# Mutational analysis of a minibinder against a SipL SPOCS domain protein

Target, a SipL SPOCS domain-containing protein from Caldicellulosiruptor: MEIQKGCAYLGIIEPHEYDEIKKTHVYKQVLTKGEFEIPEAKPEIEDFSSVVMQITRKKCKLICGPLGDKVIVSGTINLNVMYTAANPQQSVHNVHLCHDVDAFINIKCLEEAHKSFCGCCDVKMYIEWADLEVVDKRKIKGCFLVLITAKCKSVK

Starting minibinder, 86 residues: SYYKKFMKALEKIIKEYNLPVKEIRKQFKNFLKENGPDEEDQVLAVVYIIQRVAKKTKNNNEKLVQELKELFKEIVRKFFVDNDDN

Modelled complex:
């Protein structure tokens, strides 16, 4: 749990999770920005102080090219924002928001000189840092630092 | 279920710290009416409401803040971290 400007951000990578990532030496960091709008069915936002984040729908695709092999990675950042409404009661509401992330990682598969690329990559995505800002009555801007790791596996 | 475990733990905190239970229940009832929330949303909303009410009524002490932080981490771990997708 990270607290920034009085807001709790949950779903941030834990320090011990870096131990496995360091072993792989195959990772990339991507900064991505999203804009979100609170649906009209929900009240306008005055303030929020907690957001729970999770990356789902992770997909990967191996491609080979003249500049080296790479993994195309996609995933969805899901947000659950608990907020206080801009009304006299200051009622509590939540909103589920999402933001798609796309990136690629250059990879070096374990090679034997006679083999074509035949690796299967296991991909994990983590959020290292996030910042959300209310920029209008129904608009939230987000910035996310995403850490992506890959482990190459040989497929016969 | 984890829902019952967490809601029971939150009720115990409300009682232990002598928090204004009627106000917390009122805000939670309102949350339920407008949102149609699943169990994880409901648990998170109660934590958030407790934090806000405790701060507003100056019942907010370091022990309470720390207990809520630890419970919040456990809730997130149980409801979210074990999810895998393709």
């Amino acid at each position: 749990m990270e607290i920034q400007k009085g807001c709790a951000y949950l779903g941030i990578i834990e320090p011990h999770e870096y131990d496995e990532i360091k072993k792989t030496h195959v990772y990339k960091q991507v900064l991505t920005k999203g804009e979100f709008e609170i649906p009209e069915a929900k009240p306008e936002i005055e303030d929020f102080s907690s957001v729970v984040m999770q990356i789902t729908r992770k997909k990967c695709k191996l491609i080979c090219g003249p500049l080296g092999d790479k993994v195309i990675v996609s995933g969805t950042i899901n947000l659950n924002v608990m907020y206080t409404a801009a009304n006299p009661q200051q009622s509590v509401h939540n909103v589920h928001l999402c933001h798609d992330v796309d990136a690629f990682i250059n990879i070096k598969c374990l090679e034997e000189a006679h083999k074509s690329f035949c690796g299967c990559c296991d991909v994990k995505m983590y959020i290292e840092w996030a910042d959300l800002e209310v920029v209008d009555k129904r608009k939230i801007k987000g910035c996310f630092l995403v850490l992506i790791t890959a482990k190459c596996k040989s497929v016969k | 279920s984890y829902y019952k475990k967490f809601m029971k733990a939150l009720e115990k905190i409300i009682k232990e710290y002598n928090l204004p239970v009627k106000e917390i229940r009122k805000q939670f009832k309102n949350f339920l009416k407008e949102n149609g929330p699943d169990e994880e949303d409901q648990v998170l909303a109660v934590v958030y409401i407790i934090q806000r009410v405790a701060k507003k009524t100056k019942n907010n002490n370091e022990k309470l803040v720390q207990e809520l932080k630890e419970l919040f981490k456990e809730i997130v771990r149980k409801f979210f971290v074990d999810n895998d997708d393709n």

The site lies mainly on the target's β-strands. Target Leu10, Val52, Met82 and Val92 offer a hydrophobic surface to binder helices 2, 3 and 4, while target Gln54, Asn80, His93 and Asn94 supply polar partners. Every structure and binding outcome described here is computed rather than measured. Each mutant is built on and compared with the incumbent, the best design so far.

## Tyr48→Lys + Arg52→Tyr

In binder helix 3, Tyr48 lies against target Ser49, Met82, Tyr83 and Val92. Binder Arg52 also meets Val92, and both hydrogen-bond to target Thr84. Predicted affinity falls sharply, and no reliable complex emerges. Placing a charge on the hydrophobic patch is a plausible cause, although either mutation could be responsible.

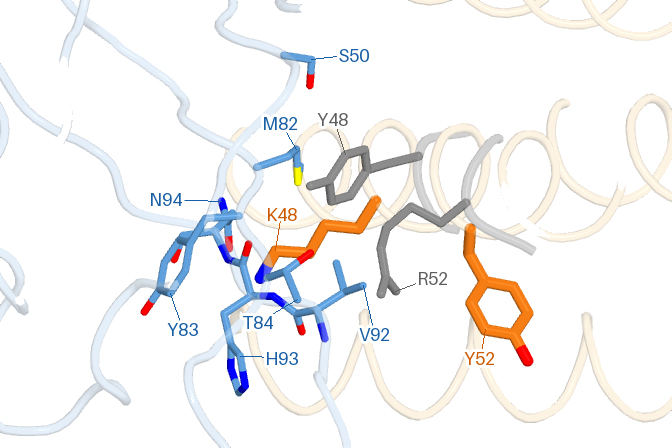
Tyr48→Lys + Arg52→Tyr overlaid on the incumbent's pose near target Met82, Thr84 and Val92, with old side chains gray, new ones orange and target residues blue. The close-ups each come from a single predicted structure, whose polar contacts are dashed; only those that persist from model to model count as bonds in the text.

## Glu23→Lys + Asn30→Asp + Lys73→Arg

Binder Glu23 and Asn30, in helix 2, have no persistent target contact, and Lys73, in helix 4, grazes target Met1. The mutant comes out far behind in the prediction. It has no dependable placement, which these sparse contacts do not explain.

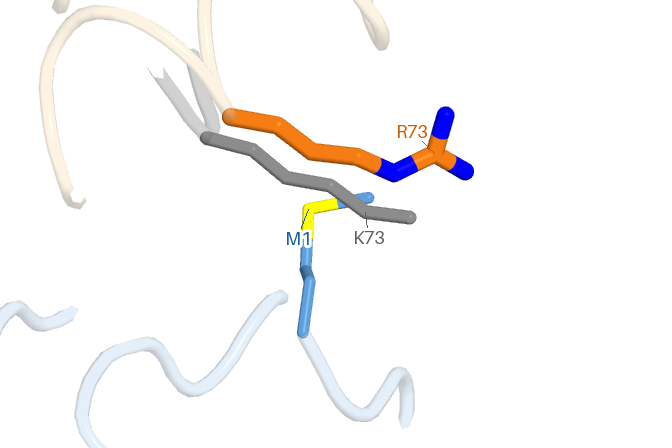
Lys73→Arg overlaid on the incumbent's pose beside target Met1.

## Phe72→Ile + Lys73→Asp

In binder helix 4, Phe72 lies against target Met1 and Leu10, while Lys73 just reaches Met1. This mutant is predicted to bind more weakly. Ile72 keeps both partners and Asp73 skims them, but binder Leu44 loses contact with target Val52. Looser packing at the center of the site may account for the decline.

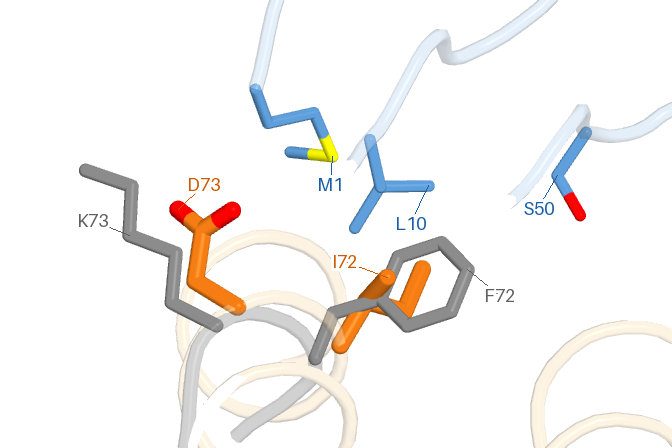
Phe72→Ile + Lys73→Asp near target Met1, Leu10 and Ser50.

## Phe31→His + Asn83→His + Asp85→Asn

Phe31, in binder helix 2, rests on target Val92, His93 and Asn94. In the binder's tail, Asn83 brushes target Gln54, while Asp85 touches target Thr56 and hydrogen-bonds to the Arg57 backbone. The predicted effect is strongly negative, with no clear binding mode. A polar histidine may cover Val92 less well than phenylalanine, though the tail mutations could contribute.

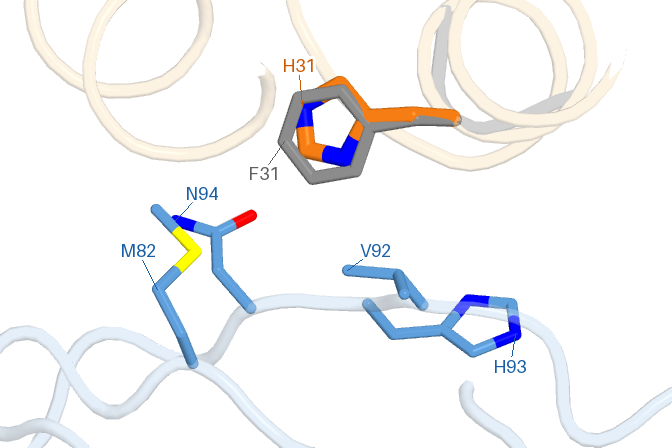
Phe31→His overlaid on the incumbent's pose near target Met82, Val92, His93 and Asn94.

## Asp41→Asn + Asn83→Leu

Asp41, in binder helix 3, hydrogen-bonds to target Asn80, Asn94 and His96, and binder Asn83 lightly touches target Gln54. The pair is predicted to diminish binding greatly, leaving the binder's position uncertain. A neutral amide may serve this polar cluster less well than a carboxylate, but its effect is not separable from that of Leu83.

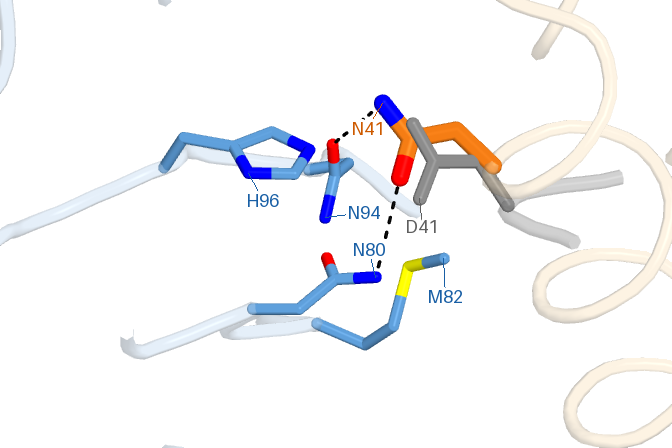
Asp41→Asn near target Asn80, Asn94 and His96.

## Leu44→Arg + Tyr48→Ile + Asp85→Ala

Leu44, in binder helix 3, covers target Val52 and Met82. Binder Tyr48 spans the patch around target Met82 and Val92, and binder Asp85 meets target Thr56 and Arg57. Predicted affinity falls. Arg44 retains the packing and adds hydrogen bonds to target Ser50 and Asn80, but Ile48 reaches only target Ser49 and Met82, and Ala85 makes little contact. Binder Arg52 and Phe80 also lose hydrogen bonds, so the losses appear to outweigh the gains.

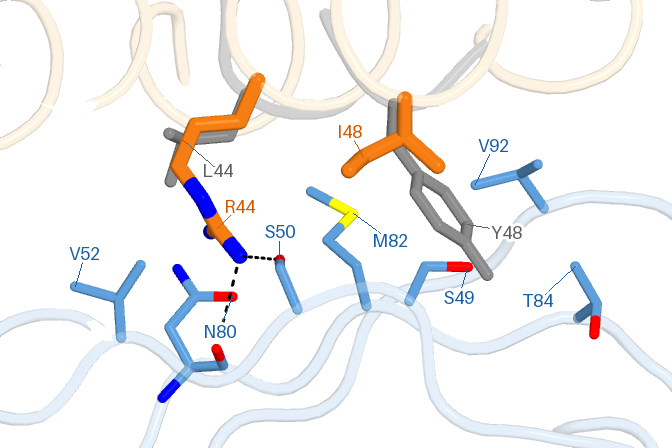
Leu44→Arg + Tyr48→Ile near target Ser50, Val52, Asn80 and Met82.

## Arg52→Tyr + Phe80→Leu

Binder Arg52 engages target Thr84 and Val92. Phe80, in binder helix 4, rests on target Val52 and Gln54 and makes a backbone hydrogen bond with the latter. The mutant is predicted to bind far more weakly and adopts no trustworthy pose. Leucine may cover Val52 poorly, although both mutants carrying Tyr52 fare badly, making it a suspect too.

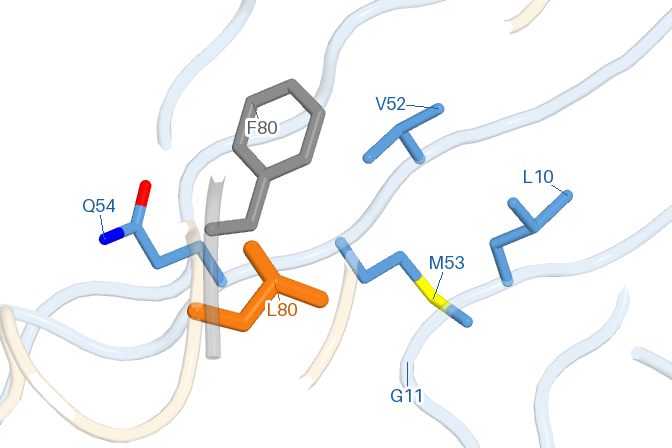
Phe80→Leu near target Leu10, Val52 and Gln54.

## Glu34→Asn + Lys73→Arg

Glu34, in binder helix 2, touches and hydrogen-bonds to target His93, and binder Lys73 grazes target Met1. Predicted affinity rises, and this mutant becomes the incumbent. Asn34 stays against His93 without the hydrogen bond, while Arg73 has no lasting partner. Binder Asn35 now meets target His93 and bonds to the Asn94 backbone, and binder Phe31 reaches target Met82. Closer seating of helix 2 may outweigh the contacts that helix 4 loses with target Met1 and Leu10.

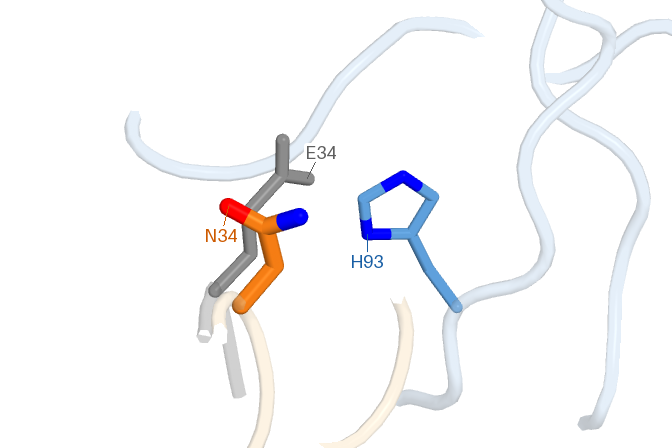
Glu34→Asn beside target His93.

## Gln66→Lys + Phe72→Gln

In binder helix 4, Gln66 has no regular target partner, and Phe72 now lies on target Ala8 and Val52. The mutant comes out ahead in the prediction, and both mutations are carried forward. The binder shifts, bringing Gln72 onto target Leu10, Arg73 onto target Glu14 and Leu44 onto target Asn80, while Phe31 leaves target His93 and Asn94. Replacing the rigid ring with a flexible side chain may permit a better overall fit, though neither mutation is tested alone.

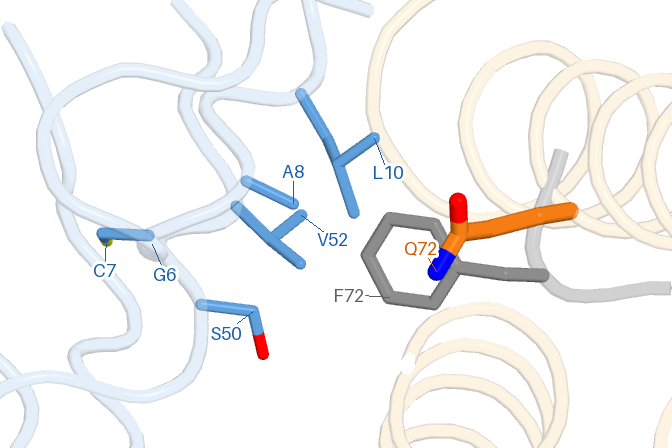
Phe72→Gln near target Ala8, Leu10 and Val52.

## Arg77→Phe + Asp84→Asn

Arg77, in binder helix 4, forms salt bridges with target Glu14 and Glu17, and Asp84 in the tail skims target Lys58. The predicted effect is large and negative. Phe77 still touches Glu14 but cannot pair with either charge, which is the likeliest cost. Asn84 gains a hydrogen bond to target Thr56, while binder Asn86 loses its backbone bond to target Arg57.

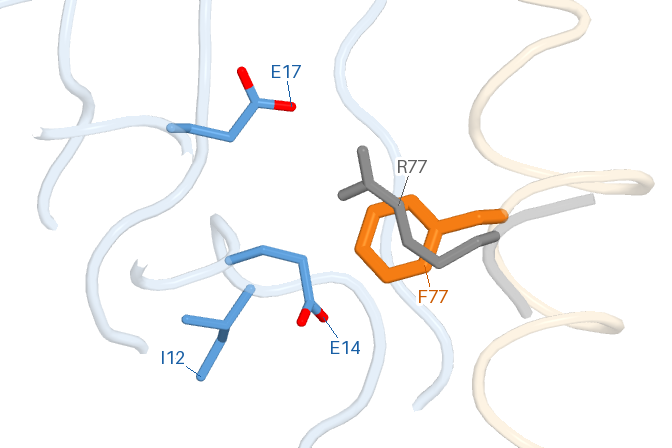
Arg77→Phe near target Ile12, Glu14 and Glu17.

## Phe31→Gln + Asn86→Glu

Binder Phe31 covers target Met82 and Val92, and the terminal Asn86 pairs backbone to backbone with target Arg57. Predicted affinity falls steeply. Gln31 keeps both partners and bonds to the Val92 backbone, but Glu86 disengages. Binder Asn35 loses target His93 and its bond to Asn94, and binder Arg77 loses its salt bridge to target Glu14. As with histidine, a polar group at position 31 may be a poor substitute for the phenyl ring.

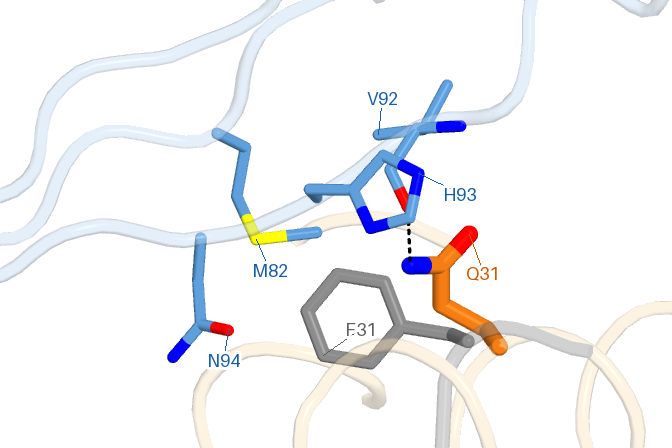
Phe31→Gln near target Met82, Val92, His93 and Asn94.

## Phe31→Tyr + Tyr48→Lys

Both binder rings rest on target Val92, and Phe31 also meets target Met82. The mutant is predicted to bind much more weakly, with no well-defined complex. This echoes the earlier Lys48 mutant and suggests that lysine is unsuited to this patch, although the added hydroxyl at position 31 could also interfere.

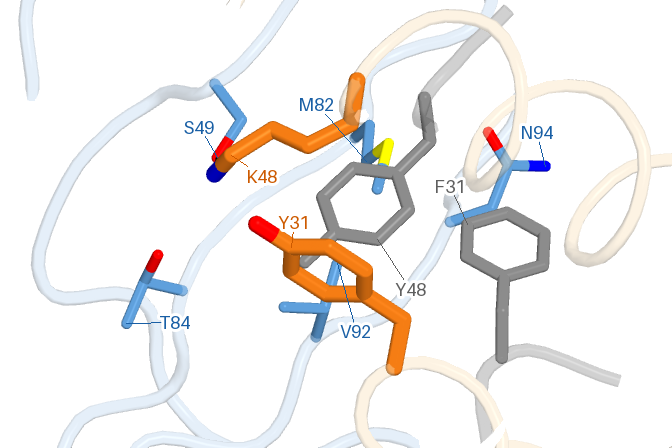
Phe31→Tyr + Tyr48→Lys near target Met82, Thr84 and Val92.

## Gln51→Ala + Lys55→Leu

In binder helix 3, Gln51 lies against target Ala8 and Lys55 brushes target Gly6. These mutations are predicted to diminish binding severely. The pose changes: Ala51 meets target Ile3, Leu55 has no stable partner, and binder Phe31 and Asn35 lose target Met82 and the Val92 backbone bond, respectively. The long polar side chains may help hold the binder in register.

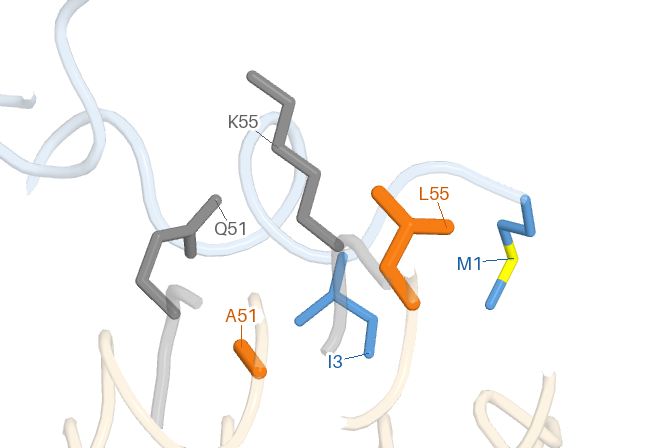
Gln51→Ala + Lys55→Leu near target Met1 and Ile3, with the incumbent overlaid on the mutant's pose.

## Asp38→Ser + Tyr48→His + Gln51→Glu

Asp38, in the binder loop before helix 3, has no persistent target contact. Binder Tyr48 touches target Val92, and Gln51 touches target Ala8. The combination is predicted to boost binding and becomes the incumbent. His48 and Glu51 keep the same partners, Ser38 stays free, and binder Asn86 loses its backbone bond to target Arg57. The contacts do not explain the gain.

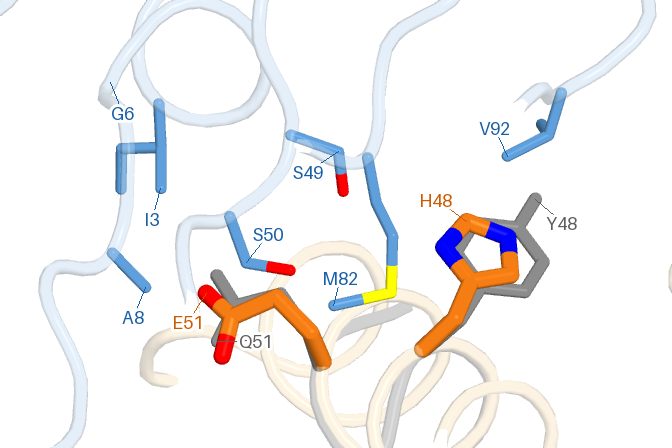
Tyr48→His + Gln51→Glu near target Ala8, Ser49, Met82 and Val92.

## Leu64→Ala + Asp84→Ala

Neither Leu64, in binder helix 4, nor Asp84, in the tail, consistently touches the target. The mutant comes out far behind in the prediction. Ala64 remains out of contact, Ala84 reaches target Gln54, and binder Asn35 loses target His93 and its bond to the Val92 backbone. Removing the leucine may disturb the binder's own helical packing and, through it, the interface.

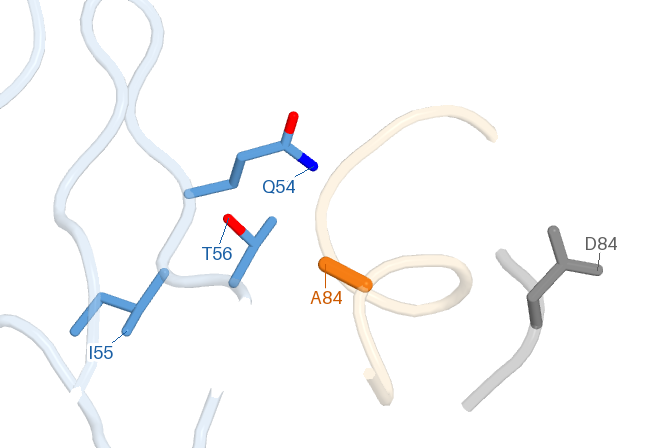
Asp84→Ala near target Gln54, Ile55 and Thr56, with the incumbent overlaid on the mutant's pose.

## Final design and target preferences

The best design carries Glu34→Asn + Asp38→Ser + Tyr48→His + Gln51→Glu + Gln66→Lys + Phe72→Gln + Lys73→Arg. It is predicted to bind far more tightly than the starting minibinder, with a confidently modelled interface.

Final sequence: SYYKKFMKALEKIIKEYNLPVKEIRKQFKNFLKNNGPSEEDQVLAVVHIIERVAKKTKNNNEKLVKELKELQREIVRKFFVDNDDN

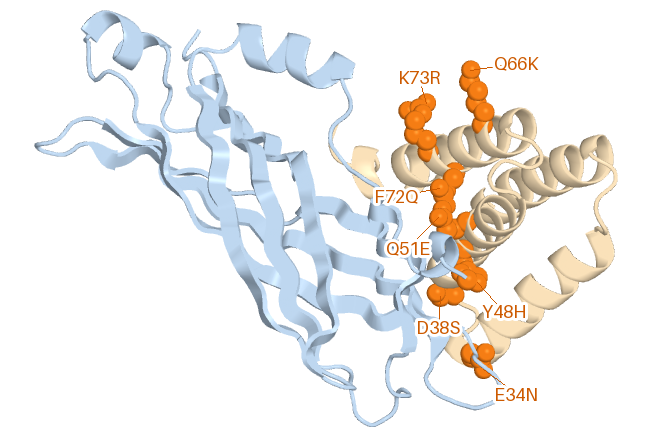
The final complex, with the target pale blue, the binder pale orange and side chains that differ from the start as orange spheres.

The predictions favor a hydrophobic center in which binder Phe31, Leu44, Val76 and Phe80 cover target Leu10, Val52, Met82 and Val92, with a ring, histidine or tyrosine, at binder position 48. On one flank, the small amides of binder Asn34 and Asn35 meet target His93, and Asn35 bonds to the Val92 and Asn94 backbone. On the other, binder Arg73 and Arg77 complement the acidic patch at target Glu14 and Glu17. Long polar side chains suit binder positions 51, 55 and 72, near target Ala8, Gly6 and Leu10, respectively.

The predictions disfavor binders with a more polar residue at 31, lysine at 48, tyrosine at 52 or phenylalanine at 77, as well as those with Asp41 neutralized or Leu64 or Phe80 shortened. Because every mutant combines several mutations, these preferences for individual positions remain inferences.